Side-chain replacements in a nanobody against a Dabb family protein

A surface that puts charged groups beside small hydrophobic patches asks two things of a binder: it must cover the nonpolar side chains, and it must offer partners to any charges it takes out of water. The helices and loop forming this site on a Dabb family protein from Nitriliruptor posed that problem for a nanobody. All structures and outcomes here were computed, with each change judged from a modelled interface and never measured.

Target sequence: MIRHLVFFTARDPADLPTMRATFATLAAIPGVRGFEVGVNTRSDERTDDEPDLVVHAVLDDADALAAYKAHPIYQRSIAVVRPLRELRVAVDYEVDAPAPPPPTPPPPAS

Starting nanobody, numbered sequentially along the chain: EVQLVESGGGVVQPGGSLRLSCVASRIDSSLELMAWYRQTPGNQRDWLATIDPFGFTAYADSVKGRFTVSRDNAKNTVYLQMNSLRPEDTALYYCRDSIKKYWGQGTLVTVSS

Predicted complex (target, then binder):
């Protein structure tokens, strides 16, 4: 499975709720296995370069990720958010489908 | 210079309704991505709702189902229909142009017995 994480900052903090509410609509896109929009609690006490929001989507594979990004809901969300955000950083990574692990995890993971 | 003017505030009993309006001061200025906020003394402005020109709307959980944002592009106006009003809805209500980053002056809503 693929984890698709996108991190954002807002140009103006007043627009963070609009950005968050817009991203919440992405949960309705077919093929999304897990979804959340997180607000950075800033618990690490760093003040520079920290994102305000994270969008986390779980998708089956690269084809599912491409379909997710091509979906009209996704495209609308980009159009709403682009003038509001400053930073956008995306991370995609694979996670092996879990079988119950032996007591010691196998060395060739993901 | 474009300014936003809110109107429609007033005093209403709990359970009552009000409709707020937000209009750009220049007739040739279009409203794009617009949002409503409210503020009580000593607090930050709380986001309530957002609307764009193409039918996107979104609401804060505290007002979802009670408040409806709408627009009339011919009148260059955005509305906030507020139903089932509660005393905790008492606040100064602002509209914002999120693209141009403008705020209106606010319109006062008082919900009291």
């Amino acid at each position: 499975m693929i984890r698709h994480l996108v991190f954002f900052t807002a140009r103006d903090p007043a627009d963070l709720p609009t950005m968050r509410a817009t991203f919440a609509t992405l949960a309705a896109i077919p093929g999304v296995r897990g979804f959340e929009v997180g607000v950075n609690t800033r618990s690490d006490e760093r003040t520079d370069d920290e994102p305000d929001l994270v969008v986390h989507a779980v998708l089956d594979d690269a084809d599912a990720l491409a379909a997710y990004k091509a979906h009209p809901i996704y495209q609308r969300s980009i159009a709403v958010v682009r003038p509001l955000r400053e930073l956008r950083v995306a991370v995609d990574y694979e996670v092996d489908a879990p079988a119950p692990p032996p007591p010691t995890p196998p060395p060739p993971a993901s | 210079e474009v300014q936003l003017v809110e109107s429609g505030g007033g005093v209403v009993q709990p359970g009552g309704s009000l409709r707020l309006s937000c209009v750009a001061s220049r007739i040739d200025s279009s409203l794009e991505l617009m949002a409503w906020y409210r503020q009580t003394p000593g607090n930050q402005r709380d986001w309530l709702a957002t609307i764009d020109p193409f039918g996107f709307t979104a609401y804060a959980d505290s007002v979802k189902g009670r408040f409806t944002v709408s627009r009339d592009n011919a009148k260059n106006t955005v509305y906030l229909q507020m139903n089932s009003l509660r005393p905790e809805d008492t606040a100064l209500y602002y509209c914002r142009d999120s693209i141009k980053k403008y705020w209106g002056q606010g319109t006062l809503v008082t919900v009291s017995s």

At the start, the binder's R96, S98 and K101 in CDR3 gathered around target D15, with R96 also reaching D12. Binder W47 and T50 hydrogen-bonded to target T18, while binder L33, F56 and I99 covered nonpolar surface around target V80, P83 and L84. Each trial made replacements in the template, meaning the best design so far.

Trial 1, A35I+S98K, ranked lower than the template. In CDR1, I35 gained contact with target T18, and K98 traded the serine's hydrogen bond to target D15 for a salt bridge while touching L84. However, binder W47 and F56 lost target A21 and T22, respectively, suggesting that the larger side chains disturbed the surrounding fit.

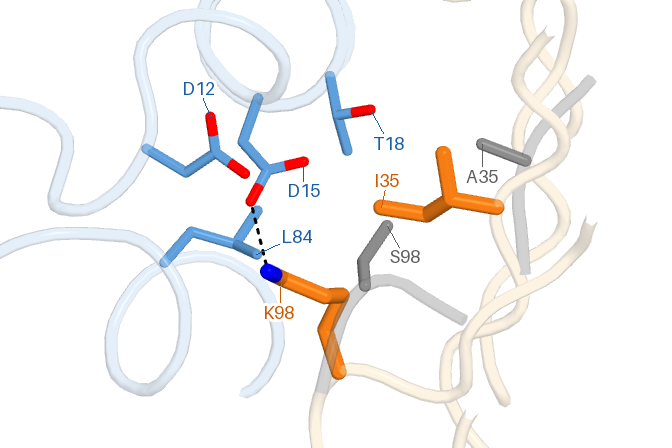
S98K and A35I, with old side chains gray, new ones orange, and target D12, D15, T18 and L84 blue. In every panel, a dashed line is a polar contact in that particular model; the text follows the consensus of the predictions, so the two can differ.

With D52G+F56W+R96Q+K101V in trial 2, predicted affinity fell sharply, and the model could not place the binder reliably. The replacements removed the charges that had paired with target R76, D12 and D15, and enlarged the ring lying on target T22 and V80. Lost charge pairing was a plausible cause, though no single replacement could be blamed.

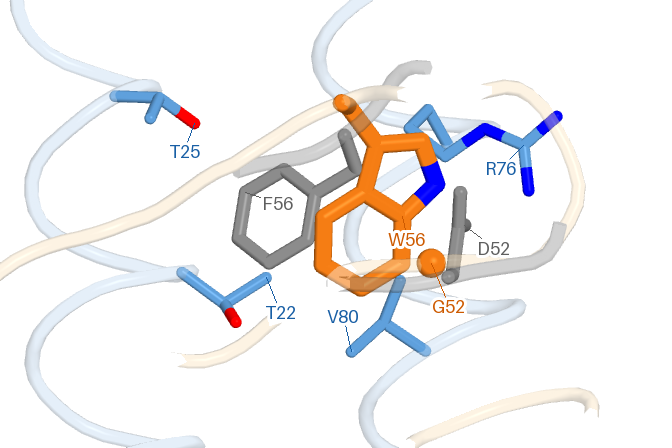
F56W and D52G laid onto the earlier pose, beside target T22, T25, R76 and V80.

Trial 3, A35S+F56L, ranked far lower and left the binding geometry uncertain. A35 had made no lasting target contact, whereas F56 in CDR2 had covered target T22 and V80. Leucine may have fitted that surface poorly, or serine may have unsettled the binder itself.

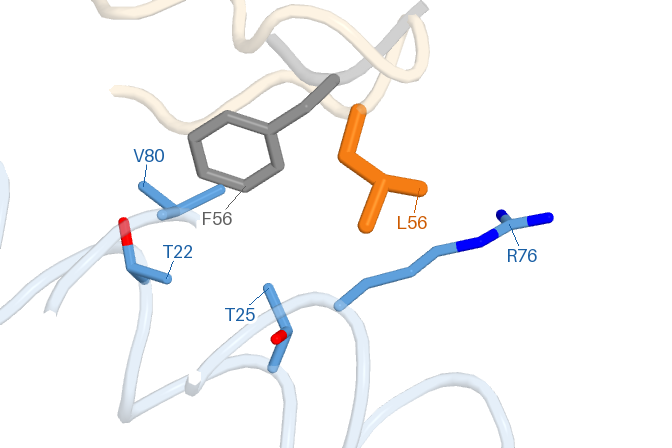
F56L near target T22, T25, R76 and V80.

S98T alone, in trial 4, caused a large fall in predicted affinity, with no dependable pose. Threonine retained the kind of hydroxyl that had bonded to target D15, but added a methyl group. Since the longer lysine had kept a pose in trial 1, branching close to the backbone seemed a likelier problem than overall size.

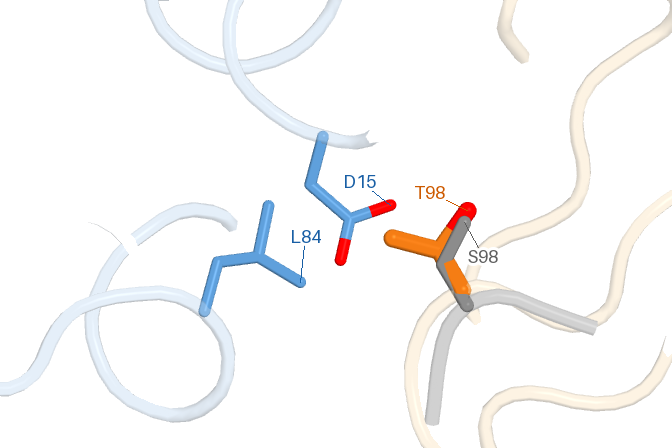
S98T near target D15 and L84.

Trial 5, P53Q, ranked higher and became the template. Neither residue at this CDR2 position touched the target consistently, so contacts did not explain the gain. Removing proline's backbone constraint may have let the loop settle differently.

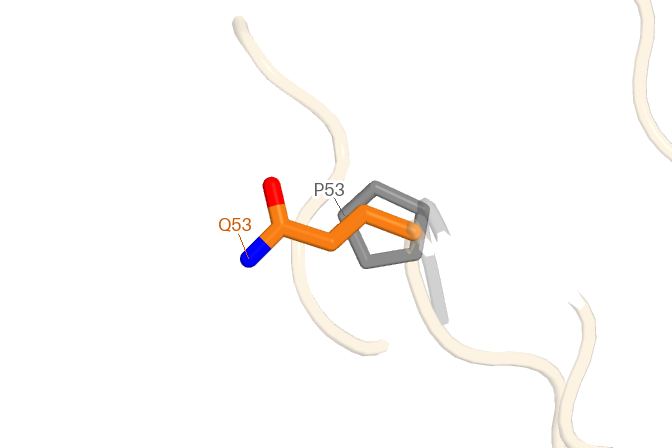
P53Q, with no target residue close enough to be drawn.

Predicted affinity fell with L33S in trial 6. Leucine had rested against target V80 and L84, but serine only grazed V80, and binder K101 lost its salt bridge to target D15. New contacts from binder D52 and F54 apparently could not make up for a small polar group facing this hydrophobic patch.

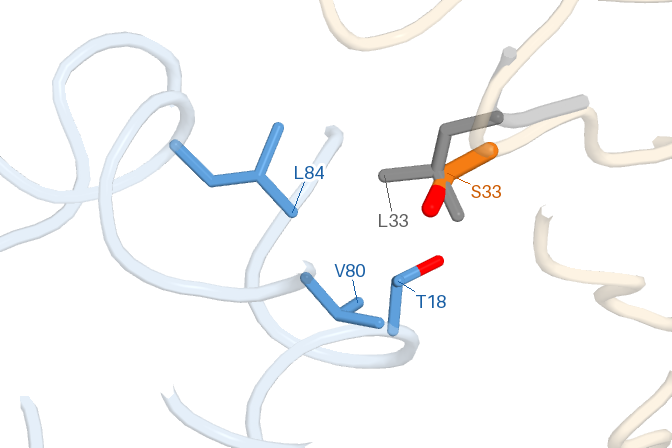
L33S near target T18, V80 and L84.

Trial 7, G55L+F56P, ranked about level with the template, which was kept. Proline gave up the ring's contacts with target T22 and R76 and merely brushed T25, while L55 reached target I73 and R76. Binder D52 regained a salt bridge to R76, but S98 lost its hydrogen bond. Gains and losses seemed to cancel, so a ring at position 56 was dispensable in this setting.

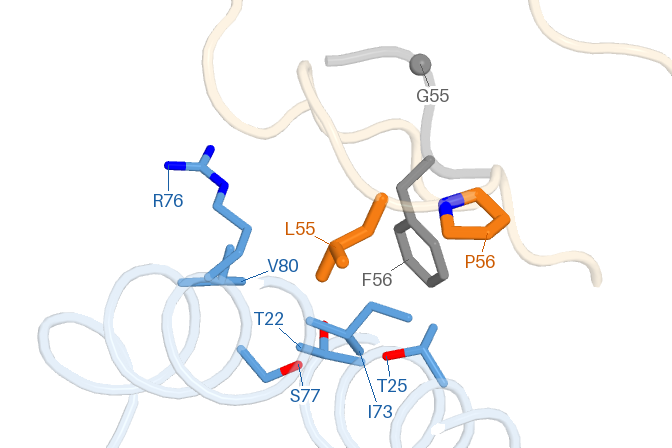
G55L and F56P, with the old binder laid onto the new pose, near target T22, T25, I73, R76 and V80.

In trial 8, L33F+D52E+S98R+K101D ranked far lower and yielded no trustworthy complex. It enlarged the residues facing target V80 and D15, and put an acid where K101 had paired with D15. Crowding and charge repulsion were both possible explanations.

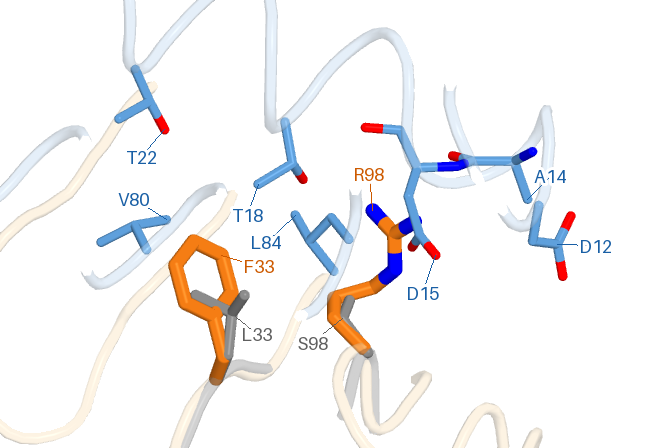
L33F and S98R laid onto the earlier pose, near target D15, T18, V80 and L84.

K101R, in trial 9, left predicted affinity essentially unchanged and was not adopted. The lysine's salt bridge to target D15 disappeared, and the arginine lay near target R11, another positive charge. That looked unfavorable, so the even result suggested that this particular salt bridge contributed little.

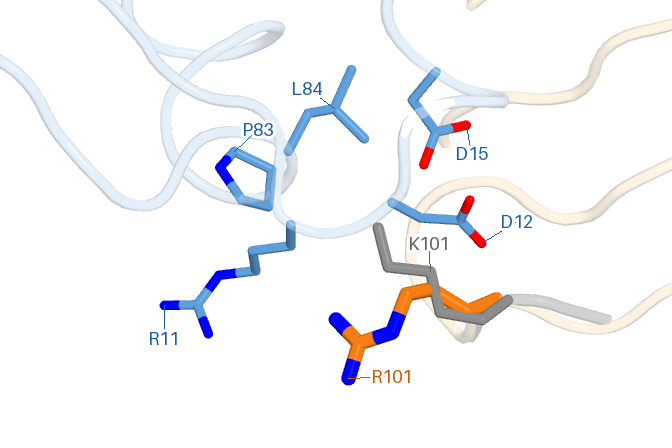
K101R near target R11, D12 and D15.

Trial 10, L33M+G55N, ranked far lower, and the binder shifted on the target. M33 kept contact with target V80 but lost L84, while position 55 remained without a stable contact. Methionine may have filled the patch less well than branched leucine, although losing glycine's flexibility could also have mattered.

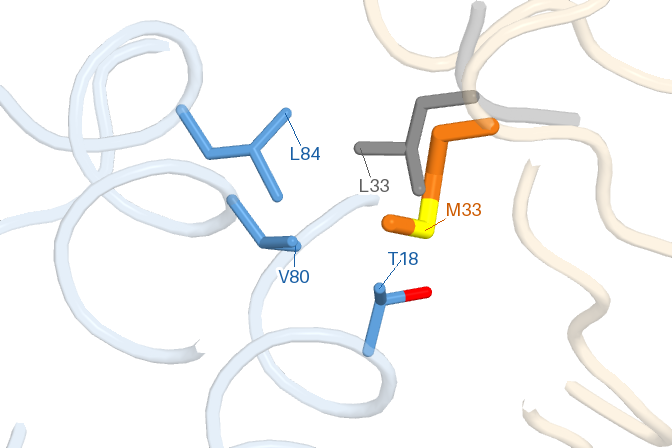
L33M near target T18, V80 and L84.

Predicted affinity rose in trial 11 with D28I+S29P+S30R+K101R, and all four entered the template. The CDR1 positions made no persistent target contact before or after, and R101 again sat near target R11. Elsewhere, binder L33, D52 and F54 gained contact with target T18, V80 and R76, respectively, while F56 lost T22. Because K101R alone had been neutral, an indirect effect involving CDR1 seemed likely.

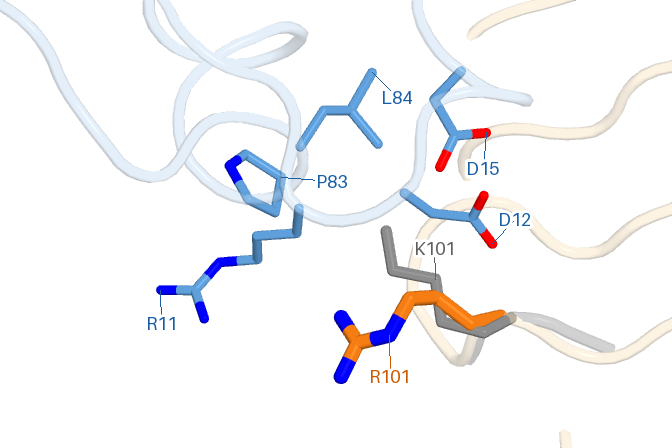
K101R near target R11, D12, D15, P83 and L84.

Trial 12, T50L+F54M+R96K+S98N, ranked far below the new template, with no reliable placement. Leucine could not reproduce T50's hydrogen bond to target T18, and methionine replaced a ring lying on target R76, A79 and V80. The groups facing target D12 and D15 also changed shape, so the cause remained unresolved.

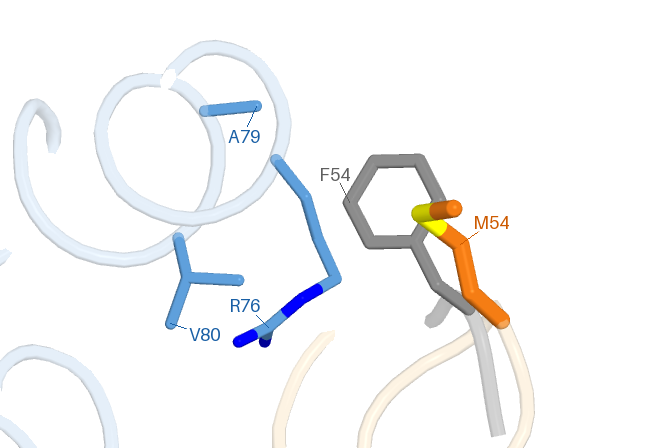
F54M laid onto the earlier pose, beside target R76, A79 and V80.

For F56R in trial 13, predicted affinity fell steeply and the pose became uncertain. Phenylalanine had lain against target T25 and R76. Arginine would have brought a positive charge beside R76 while removing nonpolar cover, which plausibly accounted for the loss.

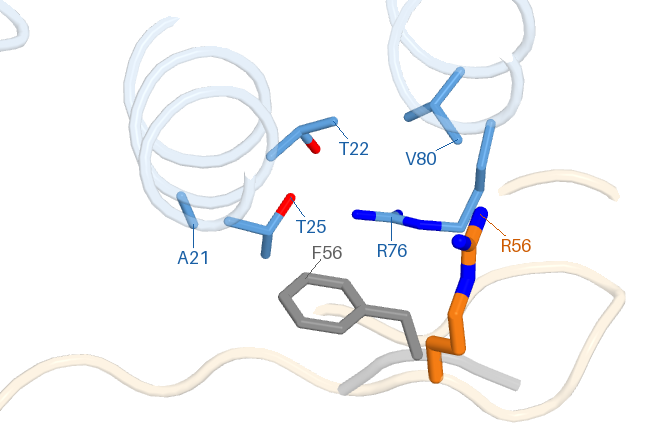
F56R laid onto the earlier pose, near target T22, T25, R76 and V80.

Trial 14, L33I+R96P, ranked far lower, and no convincing complex formed in the model. Isoleucine moved the branch point of a side chain fitted against target T18, V80 and L84. Proline removed the salt bridges to target D12 and D15 and constrained the CDR3 backbone. Either could have been responsible.

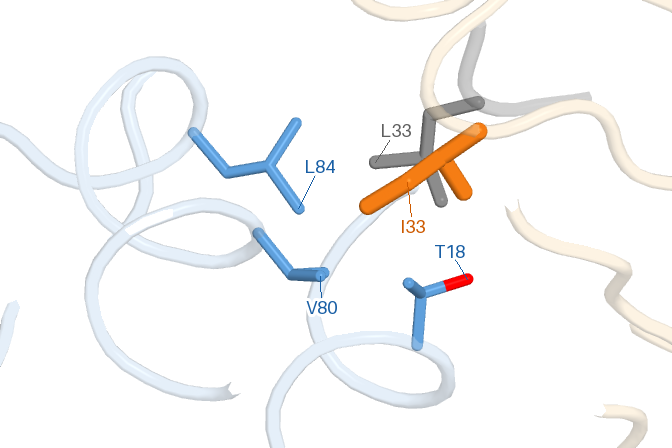
L33I laid onto the earlier pose, near target T18, V80 and L84.

L33Y+F56Y+A58G+S98R, in trial 15, brought a large drop in predicted affinity and no settled pose. Both tyrosines added hydroxyls at largely nonpolar contacts, glycine removed a slight touch on target A21, and arginine replaced the small hydrogen-bond partner of target D15. Crowding was again plausible, but unproven.

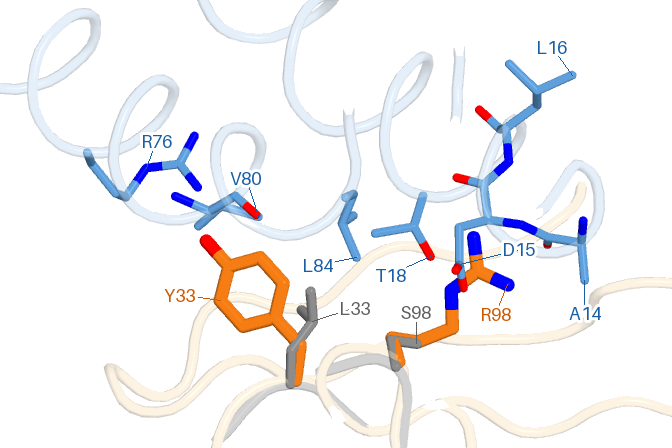
L33Y and S98R laid onto the earlier pose, near target D15, T18, V80 and L84.

Trial 16, F54N+A58V, ranked higher, and both replacements were kept. N54 gave up the ring's contacts with target R76, A79 and V80, while V58 sat against target A21, which alanine had only skimmed. Binder W47 gained a hydrogen bond and packing with target T18, and F56 recovered T22, although L33 lost T18. A closer fit along that helix may have outweighed the losses, but neither replacement was tested alone.

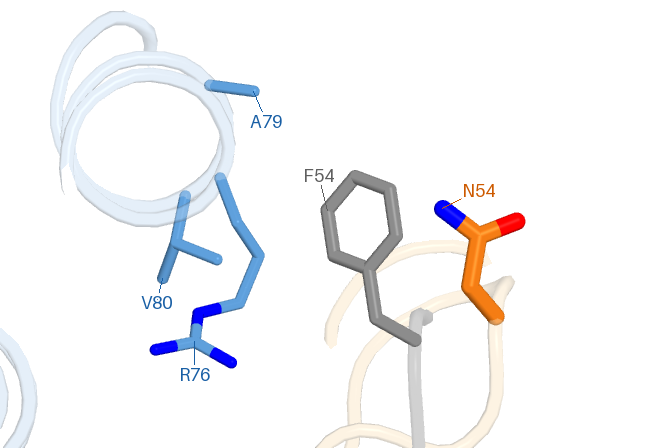
F54N near target R76, A79 and V80.

This design, carrying D28I+S29P+S30R+P53Q+F54N+A58V+K101R, was the best overall. It ranked far higher than the start and had a confidently predicted interface.

Final sequence: EVQLVESGGGVVQPGGSLRLSCVASRIIPRLELMAWYRQTPGNQRDWLATIDQNGFTVYADSVKGRFTVSRDNAKNTVYLQMNSLRPEDTALYYCRDSIKRYWGQGTLVTVSS

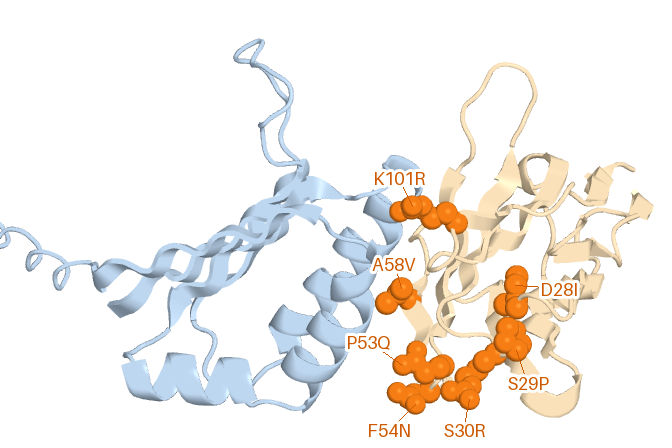
The final complex, with the target pale blue, the binder pale orange, and side chains differing from the start as orange spheres.

The predictions favored a binder with leucine at 33 against target V80 and L84, and a nonpolar ring at 56 across target T22, T25, R76 and V80. Target D12 and D15 were met by the positive charge of binder R96, with the small hydroxyl of S98 bonding to D15. Binder W47 and T50 supplied hydrogen bonds and packing at target T18, and V58 offered a compact hydrophobic partner for A21. Binder Y37 and W103 held target A14, and I99 covered P83, though these three were never varied.

The predictions argued most directly against serine at 33, threonine at 98 and arginine at 56. Every combination that replaced R96 also ranked far lower, whereas the salt bridges from binder positions 52 and 101 proved dispensable. The favored designs preserved the central contacts and varied the loop positions around them.